# A nanobody against ribosomal RNA small subunit methyltransferase G

The binder covered a patch of helices and loops on bacterial ribosomal RNA small subunit methyltransferase G, where acidic side chains lay beside aliphatic ones. All structures and outcomes here were computed, with each verdict resting on a modelled interface and none on an experiment.

Target sequence: MNHSPNENKTLQSGLAQLNLTISAEKQAQLISYLKLLQKWNKAYNLTAITDFEKMIAYHLLDSLSVASYLTGNNIVDVGSGAGLPGIPLAIYFPEKQFTLIDSIGKKTRFIMQAVRELGLSNVCVVNARAEEYQTKNGFDTMIARAVASVEVLVIISKHLLEPNGQLMLMKSDASQEKISLPHQIIELKVPGVDTSRSLIII

Starting nanobody: EVQLVESGGGLVQTGDSLRLSCAASGSLVDFLFLAWFRQAPGKQRELVARVFSSGRIGYADFAKVRFTISRDTAKQTVYLQMSSLRPEDTAVYYCAVITPGKAYWGQGTQVTVSS

On the target, helices supplied Glu131, Glu132, Glu151, Val152, Ile155, Ile156 and His159, and loops supplied Arg129, Ala148 and Ser149. Numbering runs sequentially along each chain, without an antibody scheme. Every replacement was made in the binder and compared with the incumbent, the best design up to that round.

## Round 1: Leu32→Ala, Phe52→Ile, Gly101→Pro

Leu32 in CDR1 rested against the target's Glu131, Phe52 in CDR2 covered Glu131 and Glu132, and the backbone of Gly101 in CDR3 hydrogen-bonded to Ser149. The variant was a far poorer predicted binder and could not be placed reliably. Smaller side chains and proline's missing backbone NH were all plausible causes.

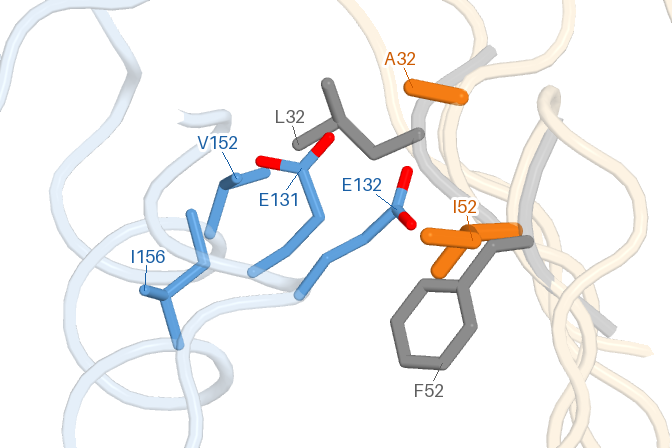
Phe52→Ile and Leu32→Ala laid onto the earlier pose near Glu131, Glu132, Val152 and Ile156, with old side chains gray, new ones orange and target residues blue. Throughout, dashed lines are the polar contacts of just the one model drawn; the discussion ignores those that don't recur across predictions.

## Round 2: Val29→Glu, Leu32→Arg, Gly101→Asp

Val29 in CDR1 had no steady target contact, while Leu32 touched Glu131 and Gly101 bonded to Ser149. Predicted affinity was higher, and this variant became the incumbent.

Arg32 formed a salt bridge with Glu131 and also lay against Val152 and Ile156. Arginine, a long hydrocarbon stem with a positive tip, seemed suited to this border between acidic and hydrophobic surface. Asp101 kept the Ser149 bond and added one between the backbones, while Glu29 made no steady contact. The gain could not be assigned to one replacement.

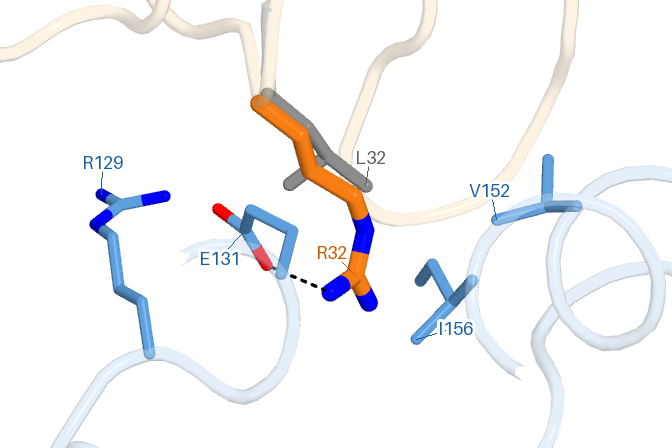
Leu32→Arg beside the target's Arg129, Glu131, Val152 and Ile156.

## Round 3: Phe52→Thr

The ring of Phe52 lay across the target's Glu131 and Glu132. With threonine there, the design ranked far lower and had no dependable pose. A small polar side chain probably could not replace the ring's broad contact with the glutamate stems.

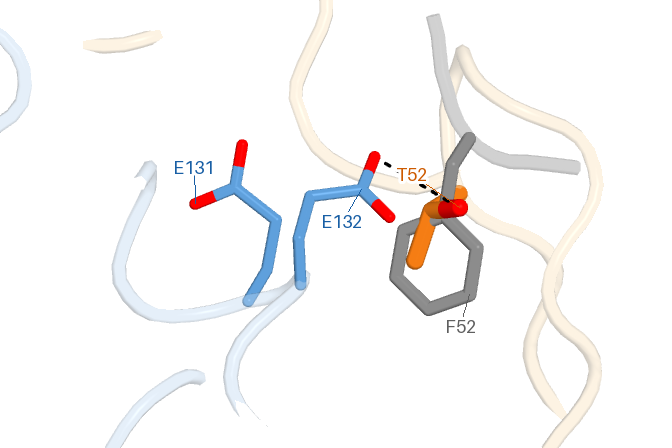
Phe52→Thr next to the target's Glu131 and Glu132.

## Round 4: Ile98→Val

Ile98 in CDR3 sat against the target's Val152 and Ile155. By the model, the variant was much less likely to bind, and its position was uncertain. Valine is one carbon shorter and may have filled this hydrophobic contact less well.

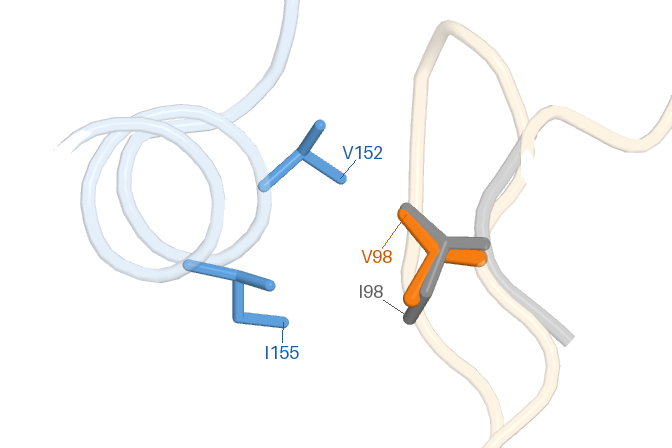
Ile98→Val with the target's Val152 and Ile155.

## Round 5: Asp30→Gly

Asp30 in CDR1 made no lasting contact with the target. The glycine variant was predicted to bind far worse, and no trustworthy pose emerged. Contacts did not explain this, though glycine may have loosened the loop carrying Arg32 and Phe33.

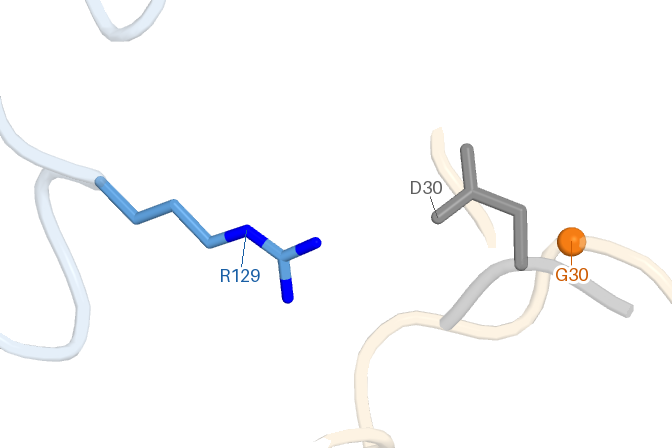
Asp30→Gly near the target's Arg129.

## Round 6: Pro100→Arg

Pro100 in CDR3 only grazed the target's Ala148 and Val152. The variant ranked higher and took over as incumbent, carrying the round 2 replacements with it. Arg100 brushed the same residues just as lightly, so contacts offered no explanation. A freer backbone, or added positive charge near an acidic surface, might have helped.

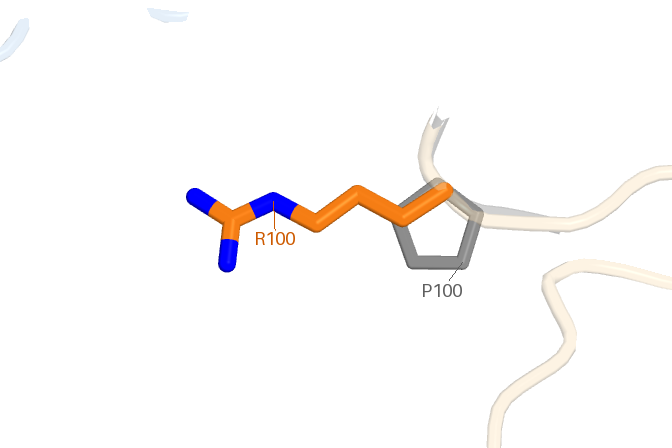
Pro100→Arg, with no target residue close enough to be drawn.

## Round 7: Asp30→Gly, Phe52→Thr, Ile98→Val

Asp30 had no steady partner, Phe52 covered Glu131 and Glu132, and Ile98 now touched Val152. Predicted affinity fell far below the incumbent's.

Thr52 touched both glutamates and hydrogen-bonded to Glu132, Val98 met Val152 and Ile155, and Gly30 stayed out of contact. The binder's Phe37 reached Ile155, and its Arg50 bonded to His159 and the Glu131 backbone. However, Arg32 left Val152, and Asp101 lost its bond to the Ser149 backbone. The binder appeared to have shifted into a less favorable fit.

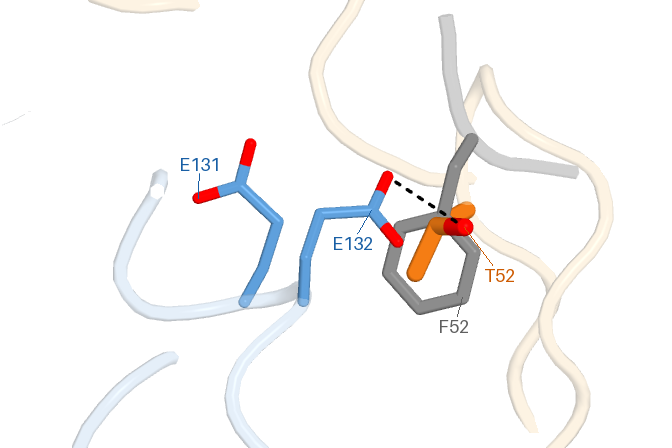
Phe52→Thr in the combined variant, beside the target's Glu131 and Glu132.

## Round 8: Phe52→Thr

The ring covering Glu131 and Glu132 was replaced alone again, now with Arg100 present. The result was a much poorer predicted binder. Thr52 touched both glutamates and bonded to Glu132, Phe37 gained Ile155 and Arg50 bonded to His159, but Arg32 lost Val152. This replacement thus reproduced much of the round 7 shift, suggesting that the ring helped set the binder's position.

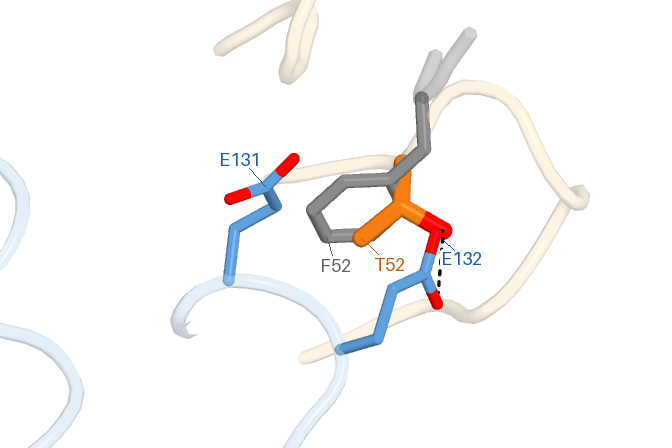
Phe52→Thr as a single replacement, facing the target's Glu131 and Glu132.

## Round 9: Arg32→Asn, Phe33→Val, Ala103→Glu

Arg32 paired with Glu131 and touched Val152 and Ile156, Phe33 lay against Glu131 and Ile155, and Ala103 in CDR3 met Glu151. This combination ranked far lower, with no reliable placement. It shortened two CDR1 side chains and put an acid beside the target's Glu151, any of which could have hurt.

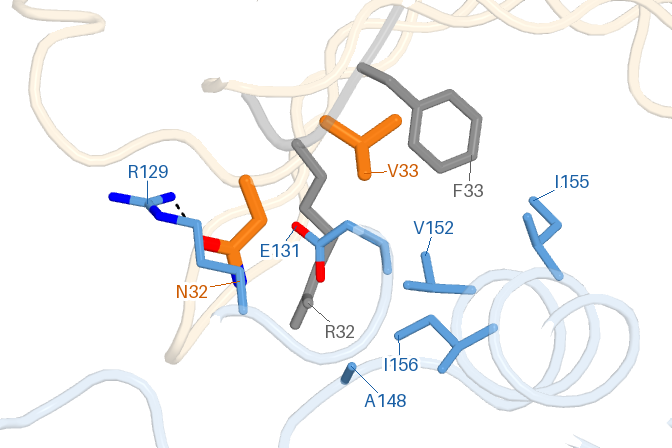
Arg32→Asn and Phe33→Val near the target's Glu131, Val152, Ile155 and Ile156.

## Round 10: Ile98→Val

Ile98, in contact with the target's Val152, was shortened alone in the current incumbent. The variant was predicted to bind worse, though the drop was smaller than in round 4. Val98 still touched Val152, so any difference probably lay in how snugly it fitted.

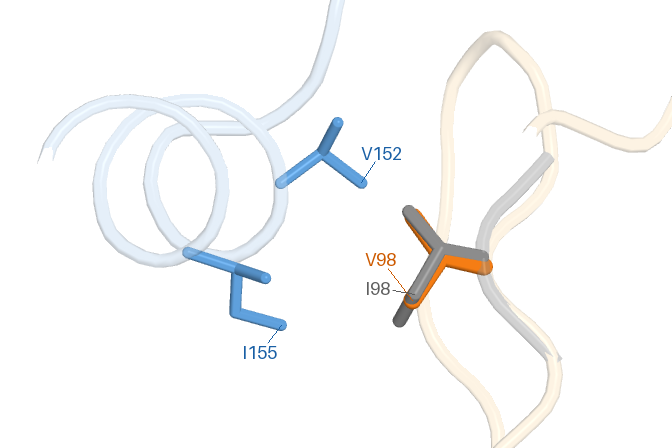
Ile98→Val opposite the target's Val152 and Ile155.

## Round 11: Phe52→Thr, Ser53→Arg, Ile98→Val

Phe52 covered Glu131 and Glu132, Ser53 hydrogen-bonded to the target's Arg129, and Ile98 touched Val152. The model rated this variant far less likely to bind.

Arg53 lost the Arg129 bond, perhaps through like-charge repulsion, and only skimmed Glu132. Thr52 and Val98 made the same contacts as in round 7, Arg50 bonded to His159, and the Ser54 backbone bonded to Glu132. Meanwhile Arg32 lost Val152 and Ile156, and Arg56 lost its salt bridge with Glu132. Since Thr52 alone had been costly, the share owed to Arg53 was unclear.

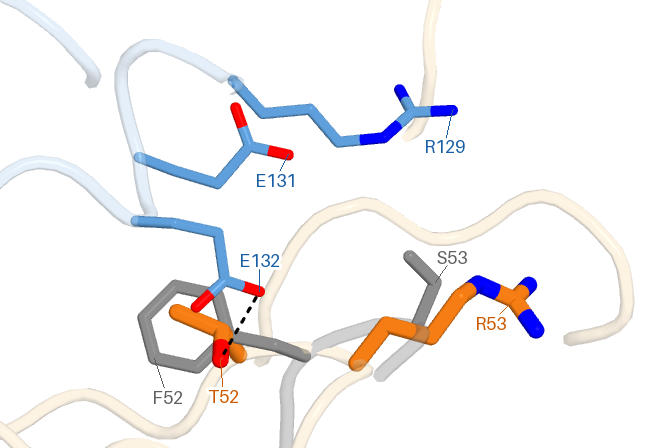
Phe52→Thr and Ser53→Arg by the target's Arg129, Glu131 and Glu132.

## Round 12: Asp30→Gly, Arg32→Leu, Asp101→Gly

Asp30 had no steady contact, Arg32 spanned Glu131, Val152 and Ile156, and Asp101 touched Ala148 while its backbone bonded to Ser149. Predicted affinity was much lower. Leu32 kept only nonpolar contact with Glu131, Gly101 merely brushed Ser149 and Val152, and Gly30 had no steady partner. This fitted a role for the contacts gained in round 2, but Gly30 had been harmful alone and clouded the comparison.

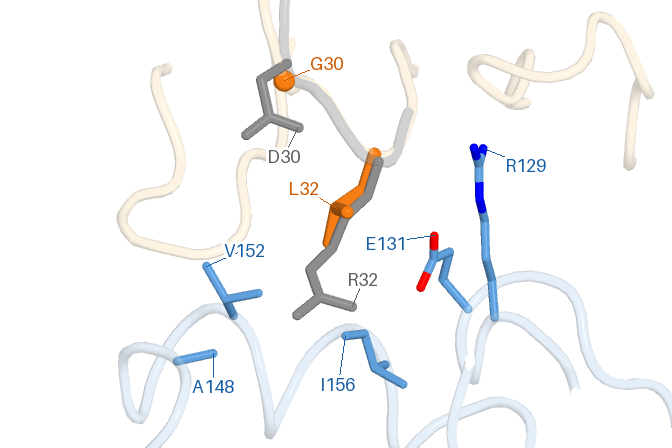
Arg32→Leu and Asp30→Gly near the target's Arg129, Glu131, Val152 and Ile156.

## Round 13: Arg50→Gly, Ser53→Asn, Ser54→Arg

In CDR2, Arg50 lightly touched Glu131 and His159, Ser53 bonded to Arg129, and Ser54 bonded to Glu132. The variant ranked far below the incumbent and could not be docked with confidence. Larger side chains may not have fitted where the serines bonded, or glycine may have weakened the loop's support.

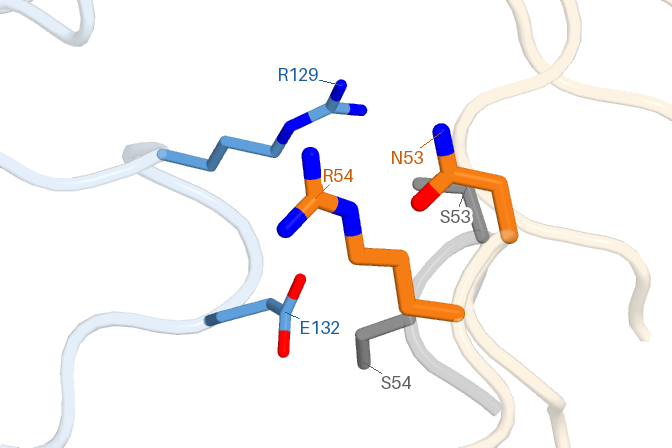
Ser54→Arg and Ser53→Asn laid onto the earlier pose beside the target's Arg129 and Glu132.

## Round 14: Arg32→Tyr, Ser54→Gly, Ala103→Leu

Arg32 held the Glu131 salt bridge, Ser54 bonded to Glu132, and Ala103 rested on Glu151. A far poorer predicted binder resulted, with an unresolved pose. The replacements removed a positive charge and a hydroxyl facing the glutamates and added bulk near Glu151, but their effects could not be separated.

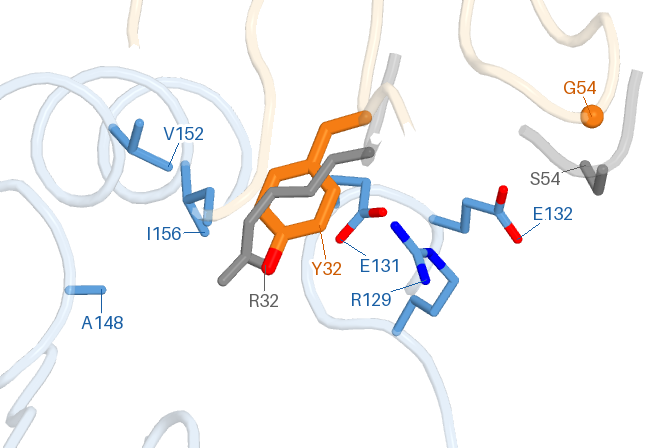
Arg32→Tyr and Ser54→Gly around the target's Arg129, Glu131, Glu132 and Val152.

## Round 15: Arg50→Gln, Ile98→Asp, Asp101→Tyr

Arg50 grazed Glu131 and His159, Ile98 met Val152, and Asp101 lay along Ala148 and Ser149. The design was predicted to bind much worse and found no credible position. Charge against the hydrophobic Val152 was one likely cost, and a bulky ring beside the target's loop was another.

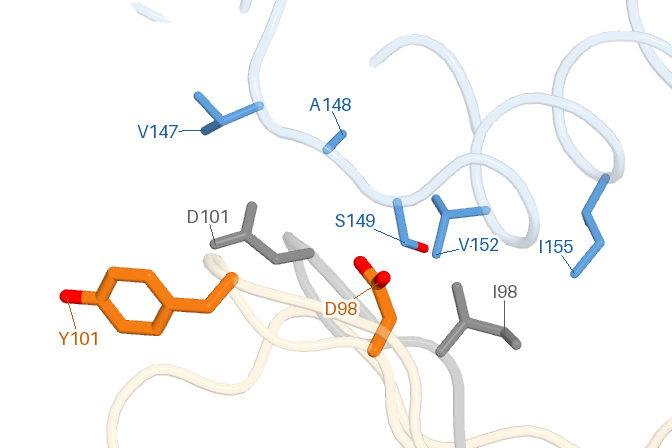
Asp101→Tyr and Ile98→Asp near the target's Ala148, Ser149, Val152 and Ile155.

## Round 16: Ser54→Pro

Ser54 donated a hydrogen bond to the target's Glu132. With proline, predicted affinity was lower. Pro54 made only glancing contact with Arg129 and Glu132. Proline has neither a hydroxyl nor a backbone NH to offer a carboxylate, which probably explained the loss.

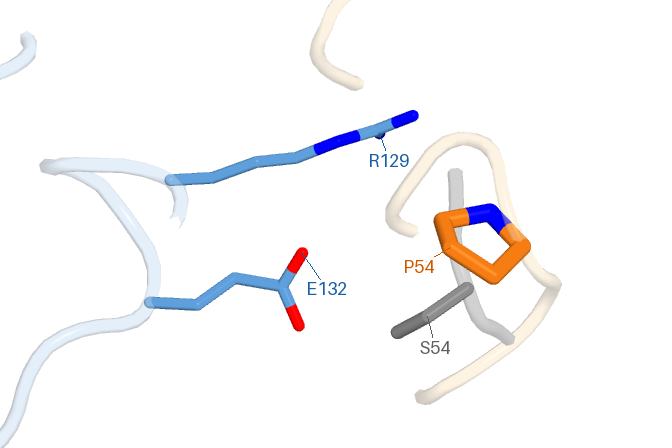
Ser54→Pro beside the target's Arg129 and Glu132.

## Round 17: Phe52→Met, Arg56→Ser, Asp101→Tyr

Phe52 covered Glu131 and Glu132, Arg56 in CDR2 formed a salt bridge with Glu132 and bonded to its backbone, and Asp101 bonded to Ser149. By the model, binding was far less likely, and the pose was unreliable. Losing both the ring and the charge at Glu132 may have been responsible, though Tyr101 could also have contributed.

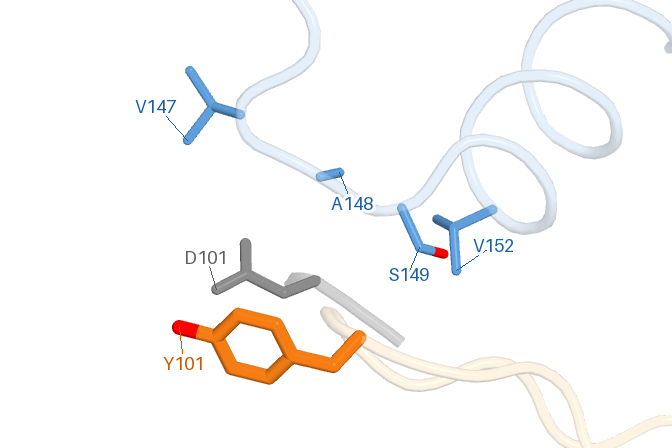
Asp101→Tyr by the target's Val147, Ala148, Ser149 and Val152.

## Round 18: Arg32→Tyr

Arg32 lay against Glu131, Val152 and Ile156, with its charge paired to Glu131. The tyrosine variant ranked far lower. Tyr32 touched the same residues but formed no salt bridge, and Asp101 lost its bond to the Ser149 backbone. Bulk alone therefore seemed insufficient here, and arginine's charge and flexibility probably mattered.

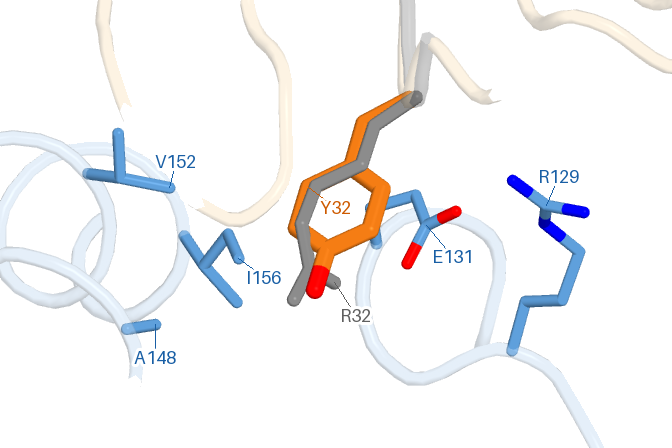
Arg32→Tyr among the target's Arg129, Glu131, Ala148, Val152 and Ile156.

## The final design

The round 6 incumbent was the best overall, carrying Val29→Glu, Leu32→Arg, Pro100→Arg and Gly101→Asp. It was a far better predicted binder than the starting nanobody, although its modelled interface was only moderately confident.

Final nanobody: EVQLVESGGGLVQTGDSLRLSCAASGSLEDFRFLAWFRQAPGKQRELVARVFSSGRIGYADFAKVRFTISRDTAKQTVYLQMSSLRPEDTAVYYCAVITRDKAYWGQGTQVTVSS

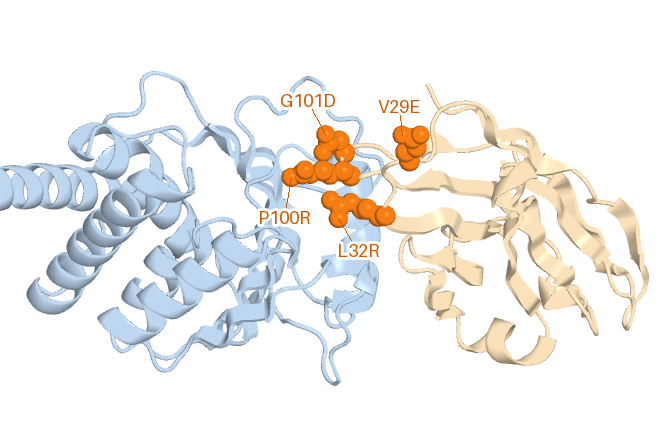
The whole final complex, with the target pale blue, the binder pale orange and side chains that differ from the start as orange spheres.

## What the predictions favored for this target

Around the target's Glu131 and Glu132, the predictions favored positive charge together with broad nonpolar cover. Binder position 32 did best with arginine, which paired with Glu131 while reaching Val152 and Ile156, and position 52 did best with phenylalanine. Ser54 supplied a small hydrogen-bond donor for Glu132. Phe33, Ser53 and Arg56 also carried this part of the interface, though none was replaced alone.

At Val152, the model preferred isoleucine to valine at binder position 98. The backbone of Asp101 held Ser149, while Ala103 and the framework's Trp105 met Glu151, although their individual importance was not isolated. Arginine was favored over proline at position 100 despite making little contact.

The clearest things to avoid were tyrosine at 32, threonine at 52, proline at 54, valine at 98 and glycine at 30, a position with no steady target contact. New hydrogen bonds did not make up for a smaller side chain at 52, and the predictions favored keeping the aromatic ring there with Arg32 seated against Glu131 and Val152.